The target is a winged helix-turn-helix domain-containing protein from Alistipes.

Target sequence: MDQKQHAPGVQGRRAGAFYAVFHKGNIYHLRNSEFRVFSLLVCGGMWSTFEIAERLSIPDPRSTIRYLRKMGIDVSDVWVREKVRDSVLKFKRYFIHGAL

Starting nanobody binder, numbered sequentially along the chain: QVQLQESGGGLVQAGGSLRLSCAASGRTSSIYVMGWFRQAPGKEREFVAAIAFFPDVTNYADSVKGRFTISRDNAKNTVYLQMNSLKPEDTAVYYCAAFGTVPGTRDGRYWGQGTQVTVSS

Here is the predicted structure of the unmutated complex.
Amino acid sequence: MDQKQHAPGVQGRRAGAFYAVFHKGNIYHLRNSEFRVFSLLVCGGMWSTFEIAERLSIPDPRSTIRYLRKMGIDVSDVWVREKVRDSVLKFKRYFIHGAL
Amino acid sequence: QVQLQESGGGLVQAGGSLRLSCAASGRTSSIYVMGWFRQAPGKEREFVAAIAFFPDVTNYADSVKGRFTISRDNAKNTVYLQMNSLKPEDTAVYYCAAFGTVPGTRDGRYWGQGTQVTVSS
């Protein structure tokens, strides 16, 4: 019968598929990379940009996180110090409070 | 919408194993994350494990890492929690949870009714 996987609306400008997500009382319409990062973050845990890039094949996770924040999604971060090989590196890990 | 049904709970001695299942029905193609929470008497519900679907990425609470494994089947409508090396502190009601692209509760989640896990010493 119908096979419309994508809502109509603003189709016609480099628009890809949108994923509607309901988060803390609001609806957001995310593109693929935002949806995958959002899904990872609501899955819990605290993720570095390196882990996000590797796990999701997203070349610029900082840009994706910035966009999620600009939409009003509550992505938090914290500075951590962790041993990597023989060095202690300082970097951010990203998370959503009250995730799944 | 989506309905979640847990199974596999029970009584087990410390050091033993259990495998919980959560079967999803309804609009299951909308689901993008599933996971497990637990609640012991007198305590708040706490996160145990979750799996995001695009692609499959797992996450675990520190207290269960190395002992519990979350997975899903080929049909992607059922997730499992393999619980090994169980401790009395793992005693709780275990709840399945899911997020879908169609809203569930006010915070967007769907919840199962829970299954009891009791670990005796």
């Amino acid at each position: 019968m119908d096979q419309k996987q994508h809502a109509p609306g603003v189709q016609g400008r480099r628009a890809g598929a949108f994923y509607a997500v309901f988060h803390k009382g609001n609806i957001y319409h995310l593109r693929n990379s935002e949806f995958r990062v959002f899904s990872l973050l609501v899955c819990g845990g605290m993720w570095s940009t390196f882990e996000i890039a590797e796990r999701l094949s997203i070349p610029d996770p900082r840009s994706t996180i910035r966009y999620l924040r600009k939409m009003g999604i509550d992505v938090s971060d914290v500075w951590v110090r962790e041993k990597v090989r023989d060095s202690v590196l300082k970097f951010k890990r990203y998370f959503i409070h009250g995730a799944l | 919408q989506v309905q979640l049904q847990e199974s596999g709970g029970g009584l087990v001695q410390a050091g033993g194993s259990l495998r919980l299942s959560c079967a999803a029905s309804g609009r299951t193609s909308s689901i993008y994350v599933m996971g497990w929470f637990r609640q012991a008497p007198g305590k708040e519900r706490e996160f145990v494990a979750a799996i995001a679907f695009f692609p499959d990425v797992t996450n675990y609470a520190d207290s269960v890492k190395g002992r519990f494994t979350i997975s899903r089947d080929n049909a992607k409508n059922t997730v499992y929690l393999q619980m090994n090396s169980l401790k009395p502190e793992d005693t709780a009601v275990y709840y399945c949870a899911a997020f879908g692209t169609v809203p569930g509760t006010r915070d967007g989640r769907y919840w199962g009714q829970g299954t009891q896990v009791t670990v005796s010493s």

All structures and outcomes here are computed, not measured, with each effect found by comparing predicted interfaces.

## Round 1: A52S and T101V

With A52S in CDR2 and T101V in CDR3, predicted binding is severely compromised. In the parent sequence, A52 rests on the target's helical residues S39 and C43, and T101 on its F35. The mutations add a hydroxyl at one site and remove one at the other, but the variant has no reliable pose to show which matters. Neither is kept.

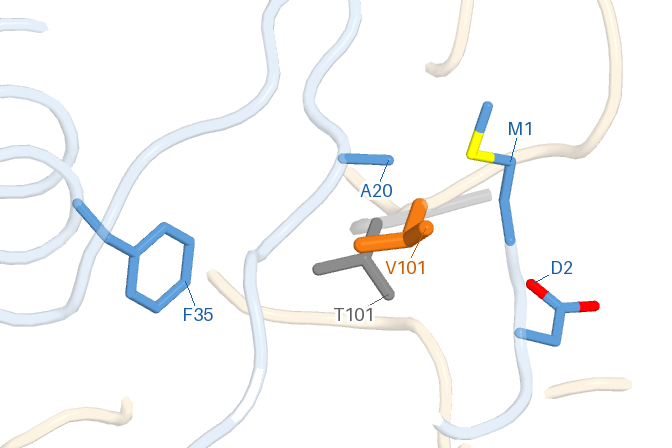
T101V near target M1, D2, A20 and F35, with the old side chain gray, the new one orange and target residues blue. Throughout, dashed lines are the polar contacts of just the one model drawn; a bond that most other predictions lack is treated as absent in the text.

## Round 2: R109F

R109F in CDR3 versus the parent sequence: a large predicted advantage to the parent. R109 lies against target L100 and hydrogen bonds to its backbone. A phenyl ring cannot supply that bond, which may be why the variant finds no convincing placement. Arginine stays.

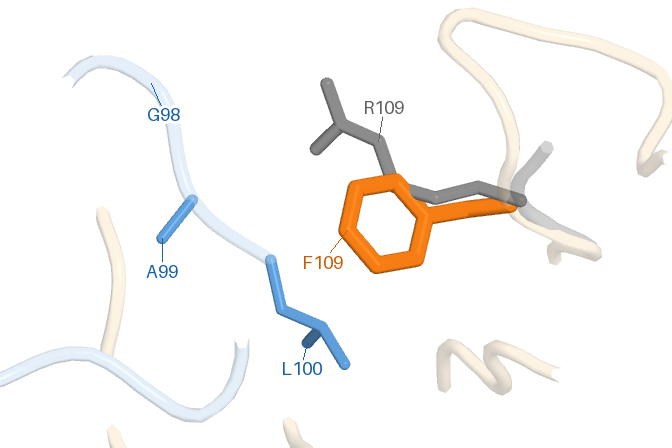
R109F, laid onto the earlier design's pose, near target G98, A99 and L100.

## Round 3: T105L and D107T

Checked in silico, the CDR3 mutations T105L and D107T look like a major downgrade. Binder T105 only grazes target F22, and D107 brushes F22, H23 and K24. Such faint contacts do not explain why the pose becomes uncertain, and both mutations are dropped.

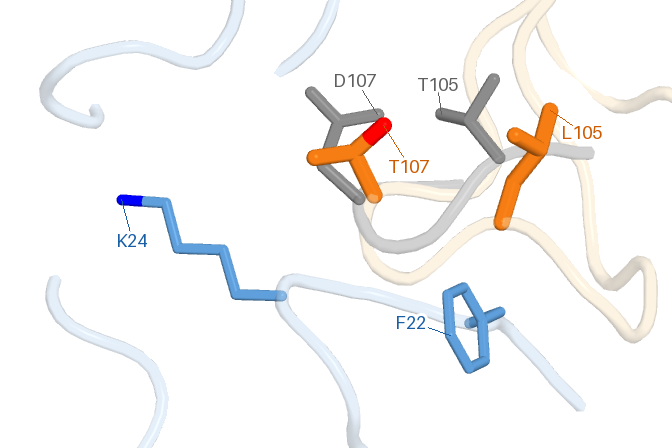
D107T and T105L near target F22 and K24.

## Round 4: Y32M and A50Y

By the model's reckoning, Y32M in CDR1 with A50Y in CDR2 binds far more weakly than the parent sequence. Y32 sits against target V21, F35, F38 and S39, while A50 meets C43. Losing the ring at 32 or crowding position 50 could be responsible, but no dependable pose emerges. The parent stands.

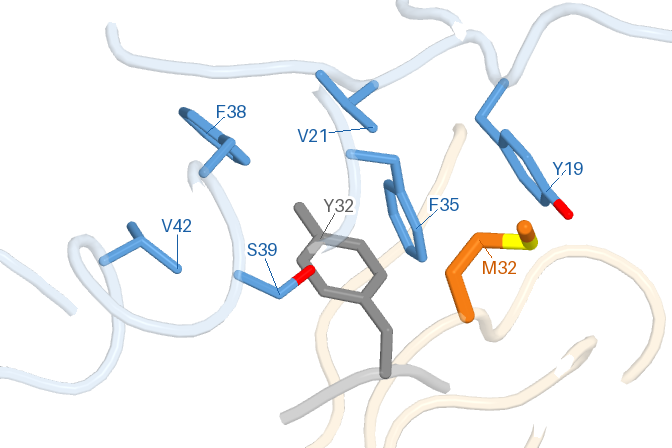
Y32M among target Y19, V21, F35, F38, S39 and V42.

## Round 5: Y32F

Y32F leaves the nanobody a weaker predicted binder. F32 still contacts target F35, F38 and S39, but not V21. Elsewhere, binder T101 picks up V21, P55 reaches R36, and A52 lets go of C43. Only a hydroxyl has been removed, so it seems to help seat the ring, although no hydrogen bond is seen for it. Tyrosine is retained.

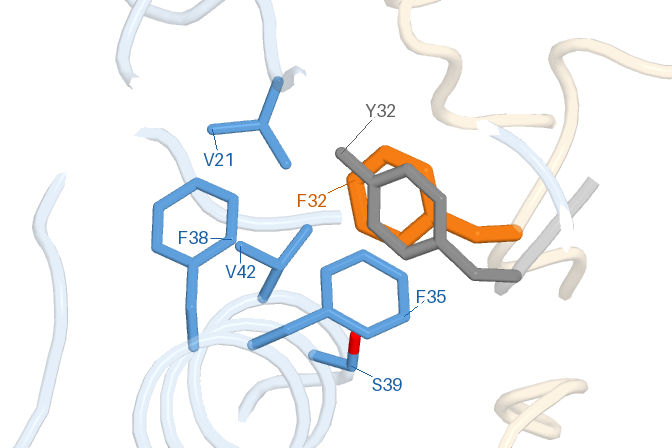
Y32F among target V21, F35, F38, S39 and V42.

## Round 6: Y32K and T101L

Set against the parent sequence, the Y32K and T101L variant is predicted to bind far worse. Both original residues touch target F35. Lysine would bring a charge to the largely nonpolar patch that Y32 covers, a plausible cost, but without a trustworthy pose its effect cannot be separated from the leucine's. Both are discarded.

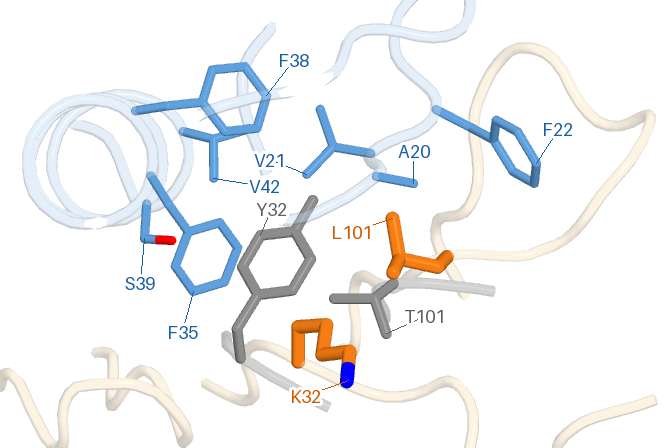
Y32K and T101L near target A20, V21, F22, F35, F38, S39 and V42.

## Round 7: V57T and P103T

With V57T in CDR2 and P103T in CDR3, predicted binding improves. Threonine resembles valine in shape but carries a hydroxyl: T57 keeps target L40 and R55, adds W47, and hydrogen bonds to R55.

T103 gives up proline's contact with target F22, but neighboring V102 now settles against target A20 and I27 and forms a backbone-to-backbone hydrogen bond with A20. Removing proline may free the loop to pair with this strand. The binder also loses the V33 contact with C43, the A52 contact with S39 and the N59 bond to G44. Either mutation could account for the net gain, and both enter the parent sequence.

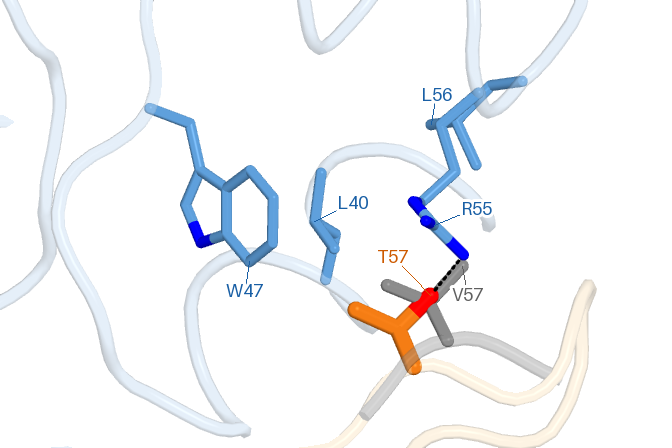
V57T near target L40, W47, R55 and L56.

## Round 8: A52M and G104L

A52M with the CDR3 mutation G104L, versus the parent sequence: the predicted advantage goes to the parent. M52 trades alanine's contact with target C43 for R36, S39, L40 and L56. L104 loses glycine's light touch on target I27, which binder R106 now meets, and R109 leaves F22. Methionine's wider reach does not rescue the pair, perhaps because the added bulk unsettles one of the loops. Neither is kept.

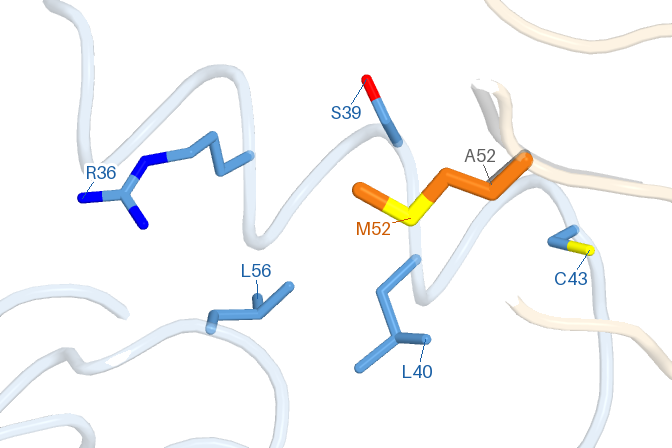
A52M, with the old binder laid onto the new pose, near target R36, S39, L40, C43 and L56.

## Round 9: Y32F and F99G

Checked in silico, Y32F with F99G in CDR3 looks like a downgrade. This time F32 preserves all of tyrosine's partners. Glycine has no side chain to replace F99 against target L100, and framework residue F47 loses L100 too, though binder V33 gains it along with C43. Since Y32F alone was already unfavorable, the glycine's share is unclear. The parent sequence is unchanged.

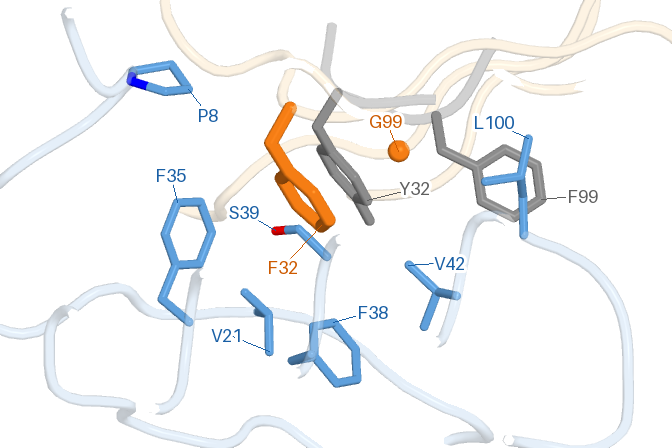
Y32F and F99G near target P8, V21, F35, F38, S39, V42 and L100.

## Round 10: F54V and P55A

By the model's reckoning, the CDR2 pair F54V and P55A binds more strongly than the parent sequence. F54 lay on target F35 and R36, whereas V54 touches R36, S39, L40 and L56. A55 only skims target R55 and L56, where proline sat firmly, and binder T57 loses its packing against R55. A compact valine on a less constrained loop may fit better between the target's helices. Both mutations are carried forward, with their separate effects unknown.

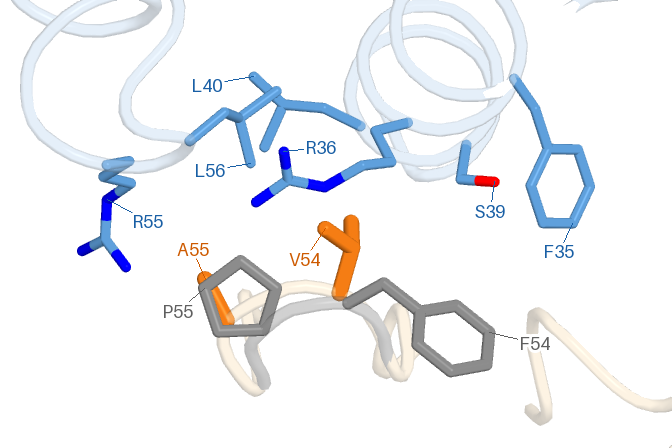
F54V and P55A near target F35, R36, S39, L40, R55 and L56.

## Round 11: Y32H and N59F

Y32H with N59F in CDR2 leaves a much weaker predicted binder. In the parent sequence, N59 nestles against target C43 and G44 and hydrogen bonds to the C43 backbone. Phenylalanine's side chain cannot do this, and histidine offers a smaller, more polar ring to the patch around target F35. Either may explain the lack of a credible pose, and neither is kept.

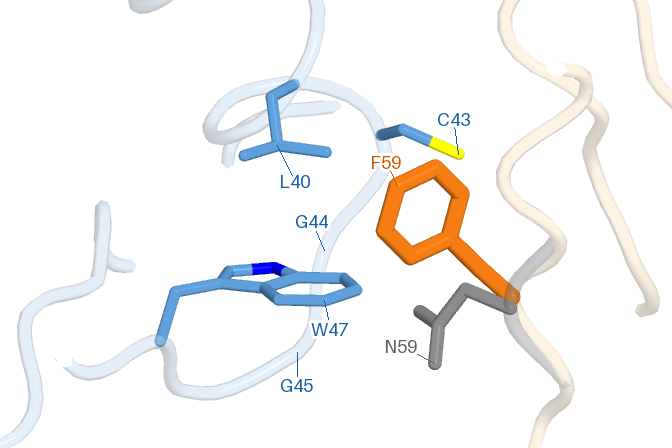
N59F, laid onto the earlier design's pose, near target L40, C43, G44, G45 and W47.

## Round 12: Y32W and F99Y

Set against the parent sequence, the Y32W and F99Y variant is expected to bind far worse. W32 keeps tyrosine's partners and adds target V42, while Y99 still meets L100. Binder A55 gains target R55, but T101 loses F35 and R109 loses F22. The larger side chains may displace CDR3, though these changes hardly explain so large a drop. The pair is dropped.

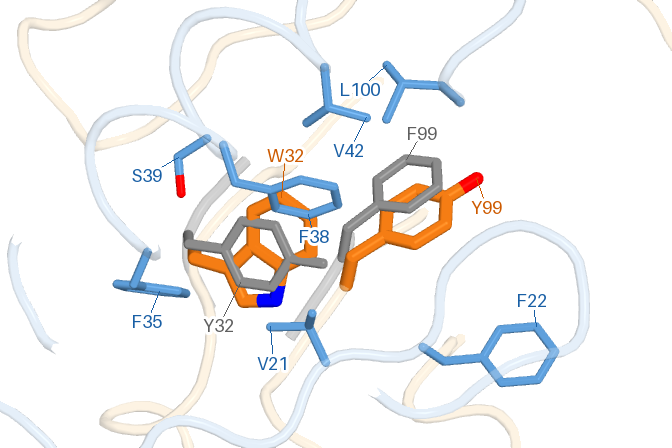
Y32W and F99Y near target V21, F22, F35, F38, S39, V42 and L100.

## Round 13: N59S and D107I

With N59S and D107I, predicted binding is essentially untouched. S59 reproduces asparagine's contacts with target C43 and G44, including the bond to the C43 backbone, and I107 lies on F22 as aspartate did. Binder T57 loses its hydrogen bond to target R55. A small polar residue seems sufficient at 59, and the charge at 107 looks dispensable. With no gain, the parent sequence stays.

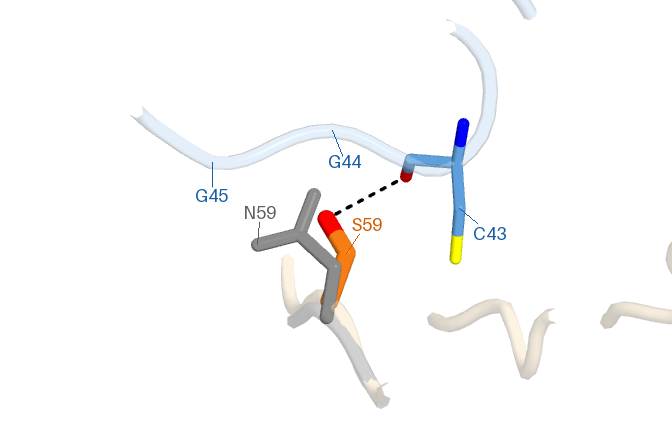
N59S near target C43, G44 and G45.

## Round 14: A50Q and N59T

A50Q and N59T versus the parent sequence: a large predicted advantage to the parent. Binder A50 is only just in contact with target C43 and L100, and there may be no room for glutamine. Threonine could in principle replace the N59 hydrogen bond, but its branch might crowd the end of the target helix. The pose is too uncertain to test either idea, and both mutations are discarded.

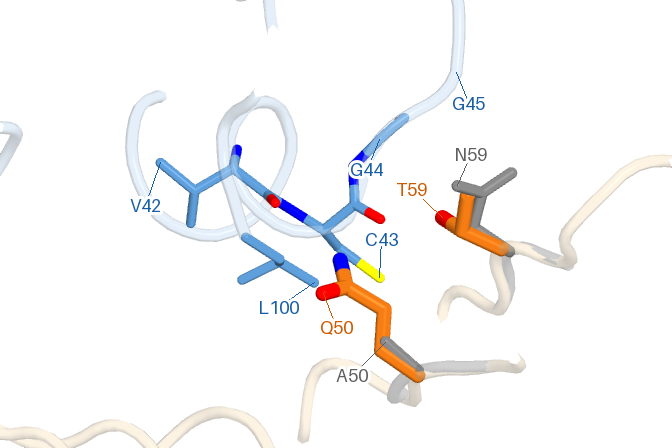
N59T and A50Q, laid onto the earlier design's pose, near target V42, C43, G44, G45 and L100.

## Round 15: F99L

Checked in silico, F99L looks like an upgrade. L99 contacts target L100 just as phenylalanine did. Farther away, binder A55 and T57 both settle against target R55, while T57 loses its hydrogen bond there and R109 leaves F22. Leucine may keep the nonpolar contact while letting the loops sit more comfortably than a ring allows. This gain belongs to a single mutation, and F99L joins the parent sequence.

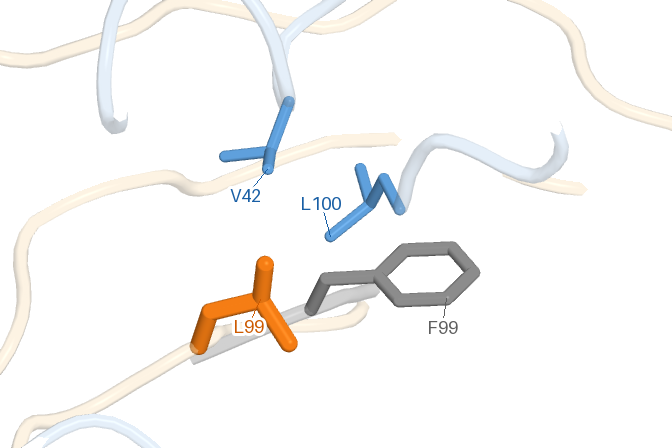
F99L near target V42 and L100.

## Round 16: A52V and F53M

By the model's reckoning, the CDR2 pair A52V and F53M binds more weakly than the parent sequence. V52 adds target S39 and L40 to alanine's C43, while position 53 has no lasting target contact with either side chain. Binder V33 gains S39 and C43, and A50 gains C43, but V54 loses L56, A55 loses R55, and N59 loses packing on C43. Extra bulk at 52 may shift the loop, although F53M could act indirectly. Neither is kept.

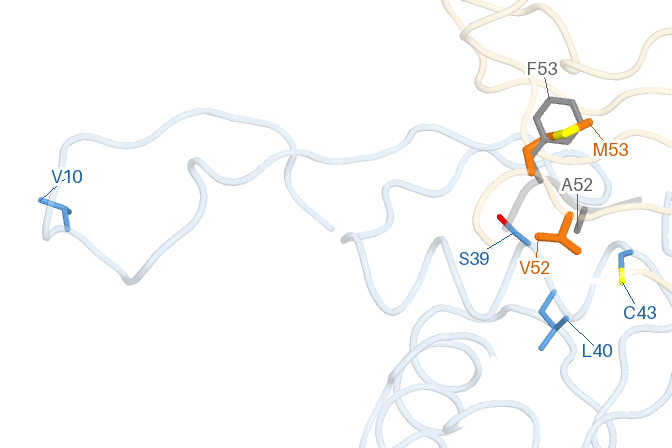
A52V and F53M near target V10, S39, L40 and C43.

## Round 17: T101I and R106S

T101I and R106S, both in CDR3, leave an equally good predicted binder. I101 keeps target F35 and extends to Y19 and A20, while S106 gives up arginine's slight contact with F22. The backbone of binder A55 gains a hydrogen bond to target R55, and V102 loses I27. The gains and losses appear to cancel, so the parent sequence stands.

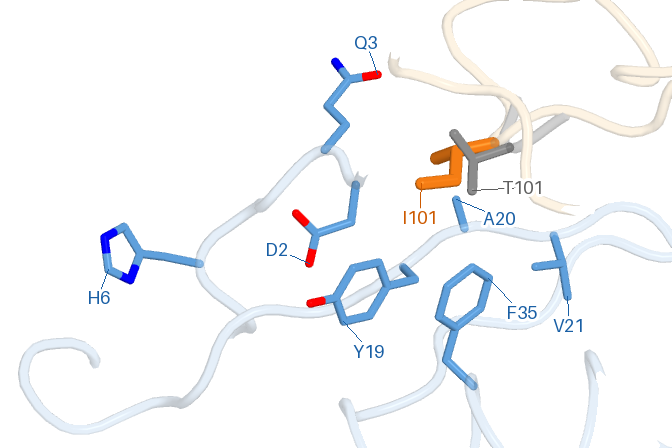
T101I near target D2, Q3, H6, Y19, A20, V21 and F35.

## Round 18: Y32I and N59Y

Set against the parent sequence, the Y32I and N59Y variant is a far weaker predicted binder. I32 holds target F35 and F38 but not V21 or S39. Y59 shifts to G44 and G45, abandoning C43 and its backbone hydrogen bond. Binder A55 also loses target R55, and L99 loses L100. Isoleucine seems too short to span its patch and tyrosine too large for the helix end. Both are dropped.

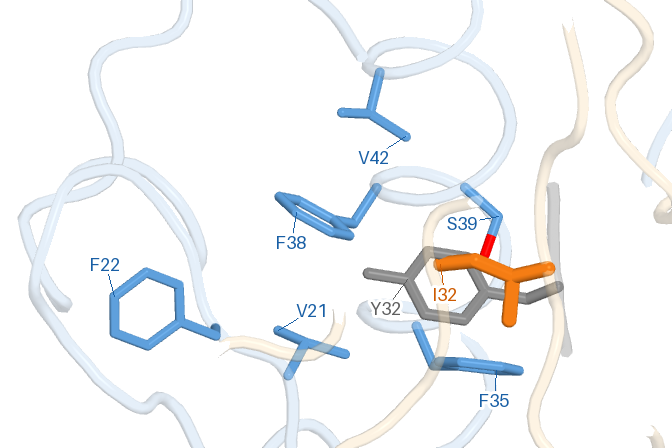
Y32I among target V21, F22, F35, F38, S39 and V42.

## Round 19: A52G and D107G

With A52G and D107G, predicted binding is about the same. The glycines keep only faint contact with target C43 and F22, respectively. Binder V33 takes up C43, while V54 loses L56 and N59 loses packing on C43. Neither original side chain appears essential, but removing both gains nothing, and the parent sequence is retained.

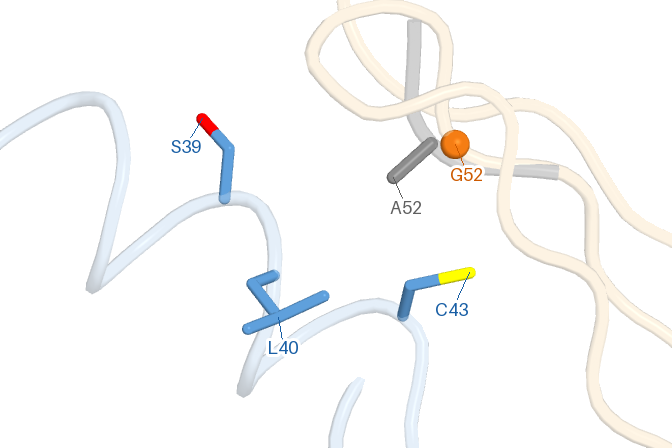
A52G near target S39, L40 and C43.

## What the target wants

The best design carries F54V, P55A, V57T, F99L and P103T. It has a confidently modelled interface and is predicted to bind far better than the starting nanobody.

Final sequence: QVQLQESGGGLVQAGGSLRLSCAASGRTSSIYVMGWFRQAPGKEREFVAAIAFVADTTNYADSVKGRFTISRDNAKNTVYLQMNSLKPEDTAVYYCAALGTVTGTRDGRYWGQGTQVTVSS

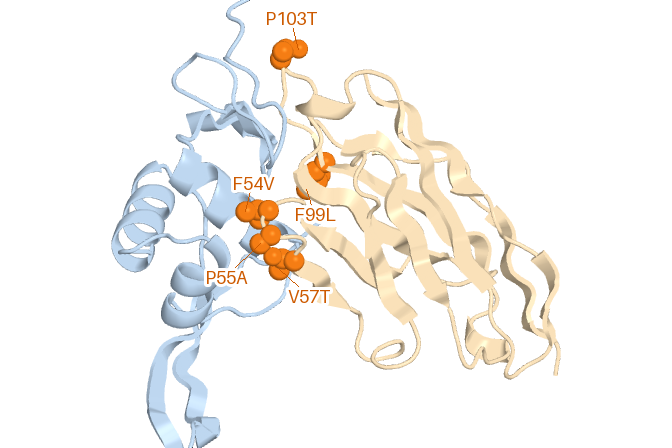
The final complex, with the target pale blue, the binder pale orange and side chains that differ from the start as orange spheres.

The predictions favor tyrosine at binder position 32, covering target V21, F35, F38 and S39. Every variant that replaced it fared worse, though only Y32F was tested alone.

In CDR2, they favor compact side chains: alanine or glycine at 52 beside target C43, valine at 54 against R36, S39, L40 and L56, and alanine at 55 by R55. Threonine at 57 meets target L40, W47 and R55, though its hydrogen bond does not survive in the final design. Position 59 suits asparagine or serine, which can bond to the target's C43 backbone.

In CDR3, they favor leucine at 99 against target L100, and arginine at 109 to bond with that residue's backbone. Binder V33 and F37 also rest on L100. Position 101 accepts threonine or isoleucine against target F35. V102 pairs with the backbone of target A20 and contacts V21, F22 and I27, an arrangement first seen when the V57T and P103T pair came in. Position 107 can be isoleucine or glycine in the combinations tried.

The predictions argue against replacing Y32 or R109 and, less firmly because these mutations came in pairs, against enlarging positions 50 and 52 or placing a ring at 59. On this target, a larger side chain that touches more residues is no assurance of stronger predicted binding.